Researcher: The target is the protein component of ribonuclease P from Baumannia cicadellinicola subsp. Homalodisca coagulata. The site spans helix, strand and loop residues, mixing hydrophobic side chains with charged ones, and the binder is a nanobody.

Target: MVKLHFSRNLRLLKPDHFAFVFQKPKLVRIQQMVILGRINTLVYPRVGMIIAKKYIKLAHERNHIKRLIRESFRLNQHKLCIMDFIIIAKSGLTKMNNFDIIKALEKLWHRYYRL

Starting nanobody: EVQLVESGGGVVQPGGSLRLSCAASGFTVSDDALYWYRQAAGIERELIASIFPSGTTYYVDSVKGRFTISRDNSENTMYLQMNSLRAEDTGLYYCAKFDIESILVPGSPRSNYFVWGQGTLVTVSS

In silico complex, binder last:
């Protein structure tokens, strides 16, 4: 049975880990968000986020989008390439309902599946 | 326009101290992750310290306990306090940030993903 925990080690928390991805990222995108990815040296993928106040001004909206991203990553973690990912949110996300955001995330994650 | 300008480099004896400054314009230092890199002669730039908007910091092992990164929002400036300097710390020191606007533009070259300062020279010699 595969466990779908979102443990602390799956988080990209350190500034140097963000810098690593930004040096040579693969990019997949829609109008409302970008997922950067770079192969890491671990045995599991990690996820970080950039949800800037400049683009999404209300704190509760930023927190809501963070929750949706974490949940989507948690459910996909065992299908993904072993990469460090950074998700960058654009302002248009707040105009989408939860279902459409989740579907968009699934579409973008599919571009990073193993094999 | 986003700009970074380093200052505070100089010549110092081993065991000495220096404080480097990185003055920022075009953005607020507390809103972005900021980085210090150094480059010794004949070597690629290496990341040595960084700070997140949250205040979370990172240091490479060779500078942990000797170097401290900080920022002053009223001056819009990041600092690197360097103590117990060694000959191996000699090099050109750069501050840097990601240019998120460039990453968001389709087709933008990777050379635009970072904004760099001009560098400030630190020489540790007896």

Modeller: The structures and binding effects are all computed, and would need experiments to confirm them. Numbering is sequential along each chain, with no antibody scheme.

Researcher: With the starting nanobody as the baseline, what does Ile103 to Trp do in CDR3?

Modeller: Ile103 rests against target Leu36. The mutation is predicted to be damaging, and the mutant has no reliable pose. The indole may be too bulky here.

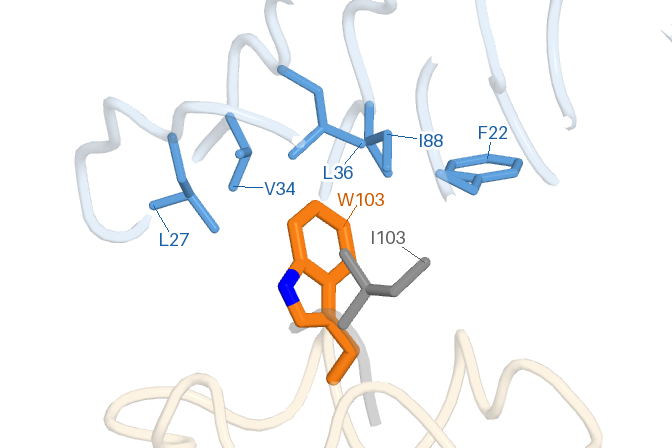
Ile103 to Trp near target Phe22, Val34 and Leu36, with the old side chain gray, the new one orange and target residues blue. Dashes in these pictures mark polar contacts in a single prediction; the text goes by what most predictions agree on, which may be fewer bonds.

Researcher: And Tyr35 to Gly, in CDR1?

Modeller: Tyr35 contacts target Pro15 and Ala19 and hydrogen-bonds to the Pro15 backbone. Predicted affinity decreases. The binder's placement becomes uncertain, perhaps because glycine leaves a gap where the ring sits.

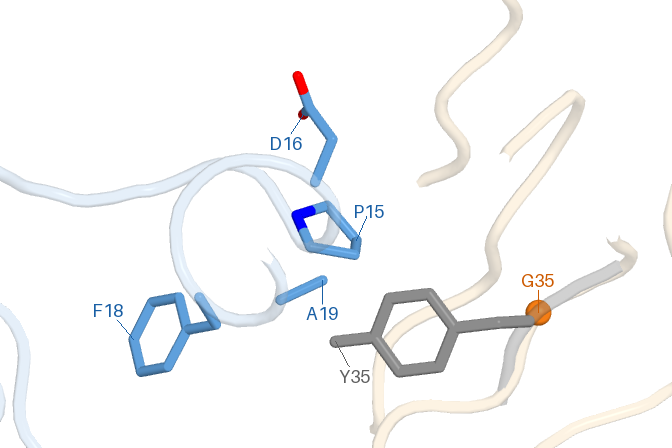
Tyr35 to Gly, overlaid on the baseline pose, near target Pro15 and Ala19.

Researcher: What about Phe98 to Pro, in CDR3?

Modeller: Phe98 lies against target Phe22. Predicted affinity increases greatly, and this mutant becomes the baseline. Proline keeps that contact, while binder Tyr37 gains a hydrogen bond to target Gln23, binder Ile103 reaches target Ile88, and the backbones of binder Tyr113 and target Phe22 hydrogen-bond. Binder Glu101 loses its bond to target Tyr55, and binder Arg110 leaves target Lys24. The smaller, more rigid residue may help CDR3 settle onto the site.

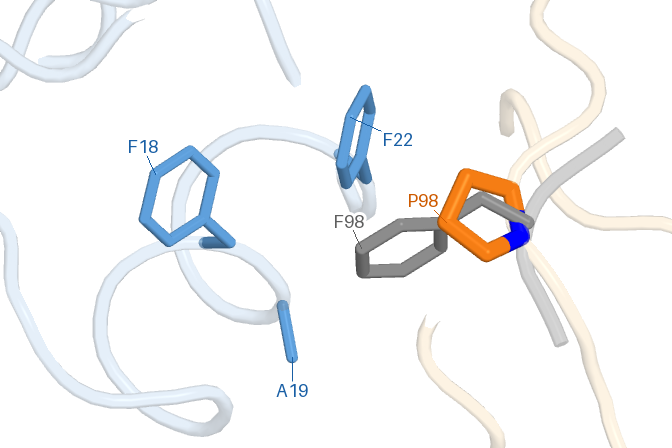
Phe98 to Pro beside target Phe18, Ala19 and Phe22.

Researcher: How does Tyr58 to Thr in CDR2 fare together with Phe114 to Ile in CDR3?

Modeller: Tyr58 touches target Asp16, and Phe114 touches target Ala19, Phe22 and Gln23. The pair is predicted to be advantageous, and both are carried forward. Thr58 meets target Lys14 and Asp16, while Ile114 retains Phe22 and Gln23. Binder Ile103 adds target Val34, and binder Asn112 adds Gln23. Smaller side chains may allow a closer fit, though this mutant cannot separate their effects.

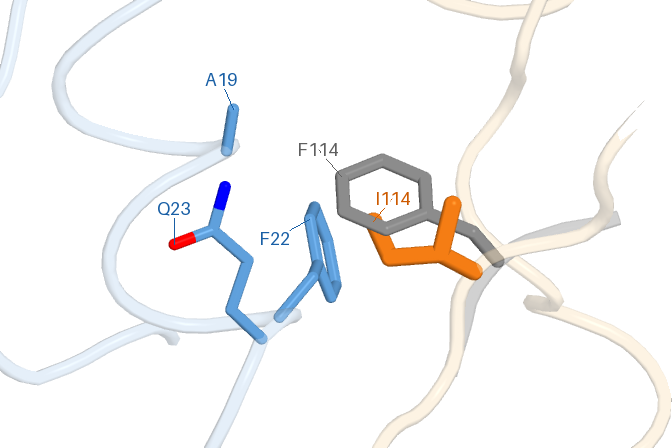
Phe114 to Ile beside target Ala19, Phe22 and Gln23.

Researcher: Suppose CDR3 takes both Pro98 to Lys and Ile100 to Tyr.

Modeller: Both existing residues contact target Phe22, and Ile100 also meets target Ile88. Predicted affinity decreases sharply, with no dependable pose. A charge or a larger ring could disturb this hydrophobic patch, and either mutation might be responsible.

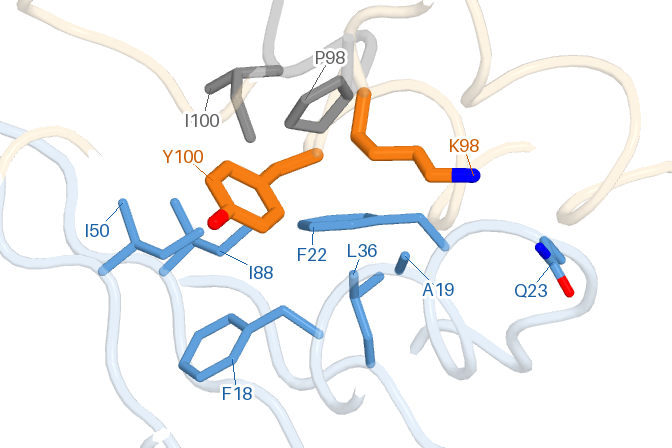
Pro98 to Lys and Ile100 to Tyr, overlaid on the baseline pose, near target Phe22 and Ile88.

Researcher: What happens with the reversal Thr58 to Tyr?

Modeller: Thr58 sits against target Lys14 and Asp16. The reversal is predicted to be tolerated, with little change, so the baseline keeps threonine. Tyr58 and binder Leu47 now touch target Pro15, and binder Asp31 meets target Lys54, while binder Tyr35 loses its hold on target Pro15 and Ala19. The even result suggests that Ile114 supplies most of the earlier pair's benefit.

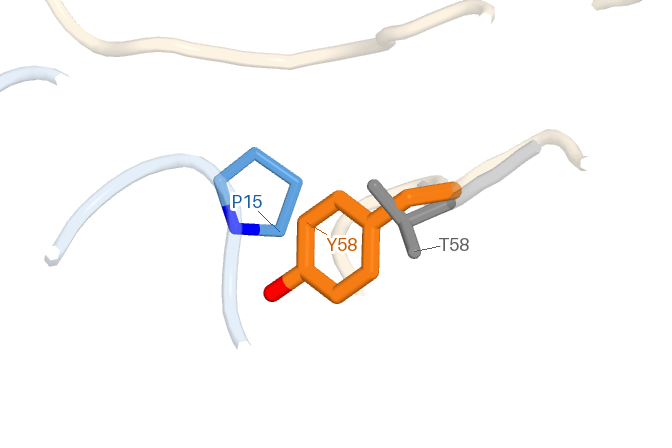
Thr58 to Tyr near target Pro15, with the baseline binder overlaid on the new pose.

Researcher: And Tyr113 to Phe, in CDR3?

Modeller: Tyr113 lies on target Pro25 and Leu27 and shares a backbone hydrogen bond with target Phe22. Removing the hydroxyl is predicted to be damaging. Phenylalanine keeps these interactions and also rests on Phe22, but binder Thr58 loses target Asp16, and binder Leu104 loses its contact with target Ile88 and its backbone bond to target Lys90. The cost may therefore be indirect.

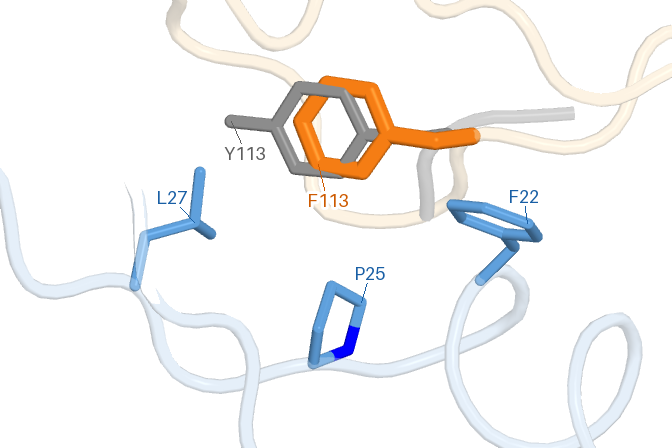
Tyr113 to Phe beside target Phe22, Pro25 and Leu27.

Researcher: What does Ala33 to Ile do in CDR1?

Modeller: Ala33 makes no consistent contact with the target. Predicted affinity increases, and Ile33 joins the baseline. It reaches target Pro15 and Phe18, probably filling hydrophobic space that a methyl group leaves empty.

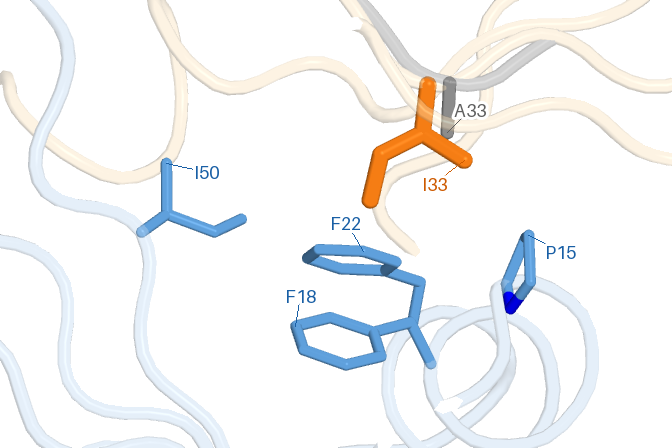
Ala33 to Ile near target Pro15, Phe18, Phe22 and Ile50.

Researcher: How about Ile103 to Gln?

Modeller: In this baseline, Ile103 nestles among target Phe22, Val34, Leu36 and Ile88, with a backbone hydrogen bond to target Arg29. The mutation is predicted to be severely damaging. Glutamine only grazes target Leu27, Arg29 and Val34, although binder Glu101 regains its bond to target Tyr55. A polar amide seems poorly suited to this hydrophobic surface.

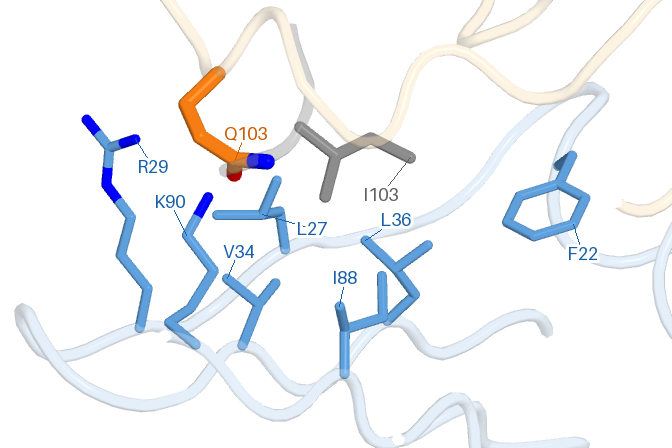
Ile103 to Gln among target Phe22, Arg29, Val34, Leu36 and Ile88.

Researcher: And Ile33 to Tyr?

Modeller: Ile33 contacts target Pro15 and Phe18. With tyrosine, predicted affinity decreases. The ring keeps Phe18 but trades Pro15 for target Ile50. Binder Tyr35 also stops packing against Pro15, and binder Tyr113 loses its backbone bond to target Phe22, suggesting that the extra bulk shifts the interface.

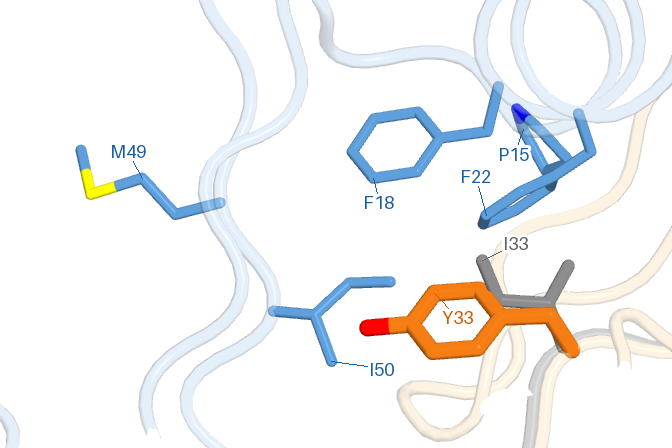
Ile33 to Tyr near target Pro15, Phe18 and Ile50.

Researcher: What of Tyr35 to Arg, combined with Thr56 to Ser in CDR2?

Modeller: Tyr35 now lies against target Pro15 and Ala19 and hydrogen-bonds to the backbone of both, whereas Thr56 only brushes Pro15. There is a large decrease in predicted affinity, and no clear pose emerges. Replacing the closely fitted ring with a flexible, charged chain is a plausible cause, but neither mutation is isolated.

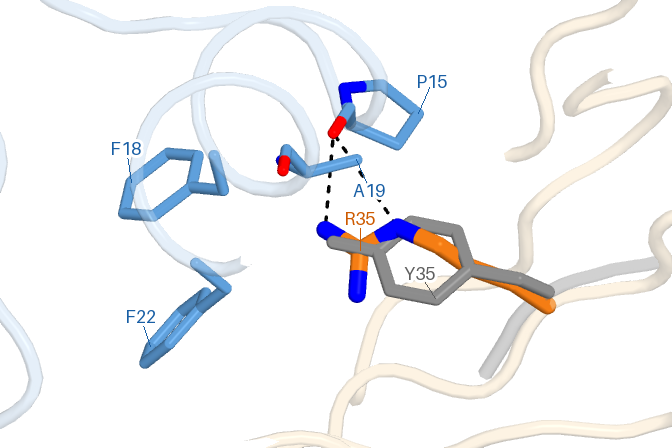
Tyr35 to Arg near target Pro15, Phe18 and Ala19.

Researcher: How does Phe52 to Tyr fare in CDR2?

Modeller: Phe52 covers target Leu13, Lys14, Pro15 and Phe18. Adding the hydroxyl is predicted to be damaging. Tyrosine exchanges that packing for a hydrogen bond to the Leu13 backbone. Binder Tyr35 loses its bond to target Ala19, and binder Thr58 leaves target Lys14 and Asp16. Satisfying the hydroxyl may pull the ring out of position.

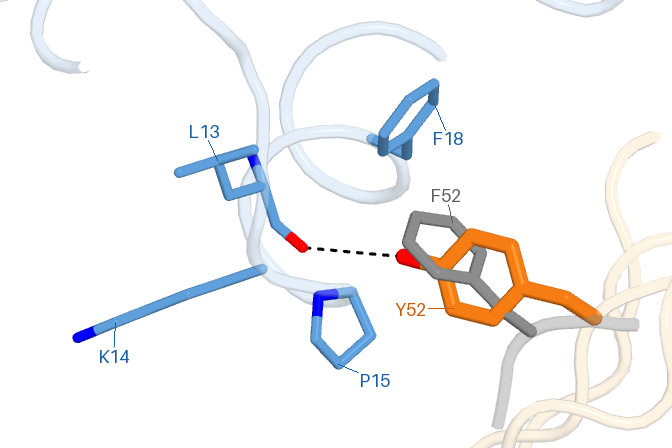
Phe52 to Tyr beside target Leu13, Lys14, Pro15 and Phe18.

Researcher: And Glu101 to Asp, in CDR3?

Modeller: Glu101 forms a salt bridge with target Lys54. Predicted affinity is about the same, and glutamate stays. Aspartate preserves the bridge and hydrogen-bonds to target Tyr55, so the charge may matter more than the length.

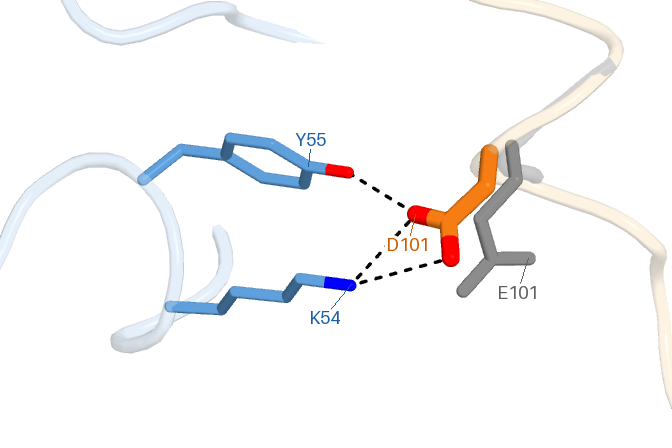
Glu101 to Asp beside target Lys54 and Tyr55.

Researcher: What does Ile100 to Met do?

Modeller: Ile100 touches target Phe22 and Ile88. Methionine is predicted to be tolerated, leaving the baseline unchanged. It retains only Ile88, which suggests some latitude in hydrophobic shape here.

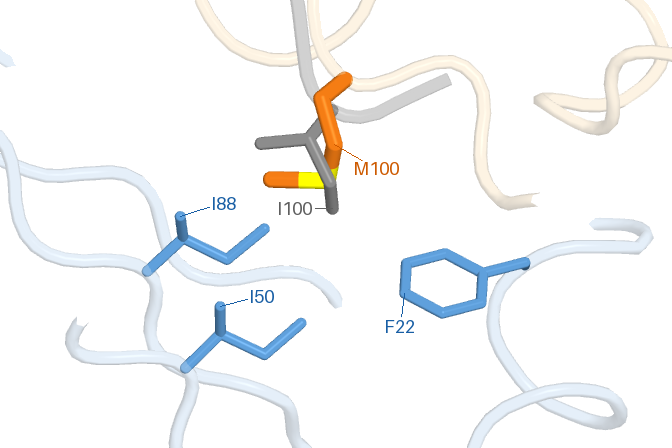
Ile100 to Met near target Phe22, Ile50 and Ile88.

Researcher: What about Ser111 to Thr, in CDR3?

Modeller: Ser111 just skims target Gln23 and Lys24. Predicted affinity hardly moves, and serine stays. Threonine makes no lasting contact, as might be expected at the edge of an interface.

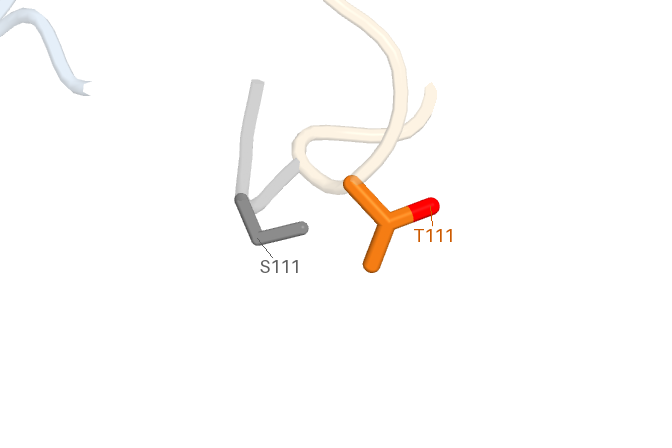
Ser111 to Thr, with no target residue close enough to be drawn.

Researcher: Suppose Ile33 to Tyr comes with Gly107 to Leu in CDR3.

Modeller: Ile33 rests on target Pro15 and Phe18, while Gly107 has no regular partner on the target. The combination is predicted to be damaging. Tyr33 again meets target Phe18 and Ile50, and binder Tyr113 again loses its bond to target Phe22. Leu107 finds no stable contact, so the tyrosine alone could account for the result.

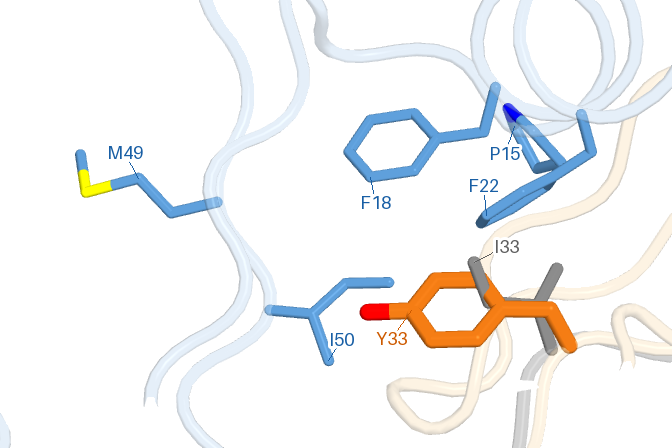
Ile33 to Tyr in the double mutant, near target Pro15, Phe18 and Ile50.

Researcher: And Tyr35 to Gln together with Phe52 to Tyr?

Modeller: Tyr35 contacts and hydrogen-bonds to target Pro15 and Ala19, and Phe52 covers target Leu13 through Pro15, plus Phe18. Predicted affinity decreases steeply, and the mutant cannot be placed reliably. The drop exceeds that for Tyr52 alone, suggesting that losing the ring at binder position 35 adds to the harm.

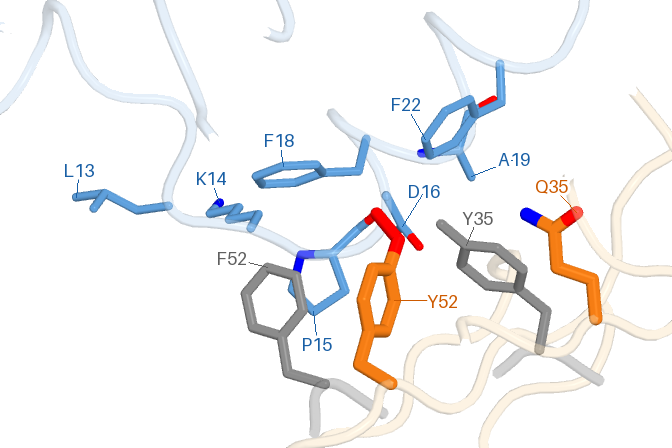
Tyr35 to Gln and Phe52 to Tyr near target Leu13, Pro15, Phe18 and Ala19.

Researcher: Which design ranks highest overall?

Modeller: The one carrying Ala33 to Ile, Tyr58 to Thr, Phe98 to Pro and Phe114 to Ile. Its predicted affinity is far above that of the starting nanobody, and its interface is modelled with confidence.

Its sequence is: EVQLVESGGGVVQPGGSLRLSCAASGFTVSDDILYWYRQAAGIERELIASIFPSGTTTYVDSVKGRFTISRDNSENTMYLQMNSLRAEDTGLYYCAKPDIESILVPGSPRSNYIVWGQGTLVTVSS

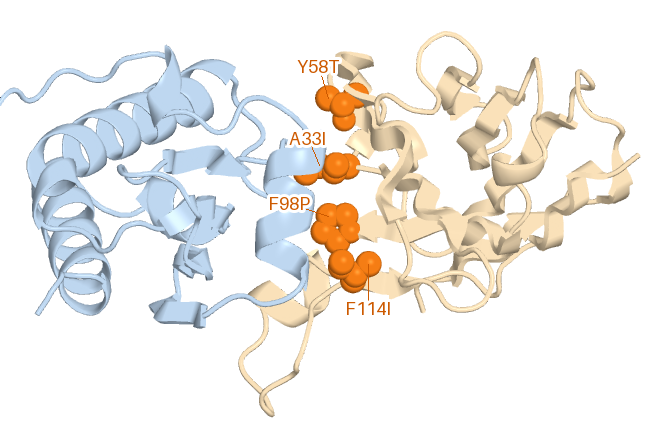
The whole final complex, with the target pale blue, the binder pale orange and side chains that differ from the start as orange spheres.

Researcher: So what does this target want from a binder?

Modeller: Around target Pro15, Phe18 and Ala19, the predictions favor a medium-sized hydrophobic side chain at binder position 33, tyrosine at 35 and phenylalanine at 52. Over target Phe22 and the neighboring strands, they favor compact nonpolar CDR3 residues, with proline at 98 and isoleucine at 103 and 114, alongside tyrosine at 113. There is more freedom elsewhere in the binder: either acid at 101 opposite target Lys54, isoleucine or methionine at 100, threonine or tyrosine at 58, and serine or threonine at 111.

They disfavor a bulky or polar residue at 103, glycine at 35, tyrosine at 33 or 52, and phenylalanine at 113. Lys98 with Tyr100 also fares badly, as do the double mutants that replace Tyr35. Overall, the predictions favor a snug hydrophobic fit over a new hydrogen bond gained at the expense of packing.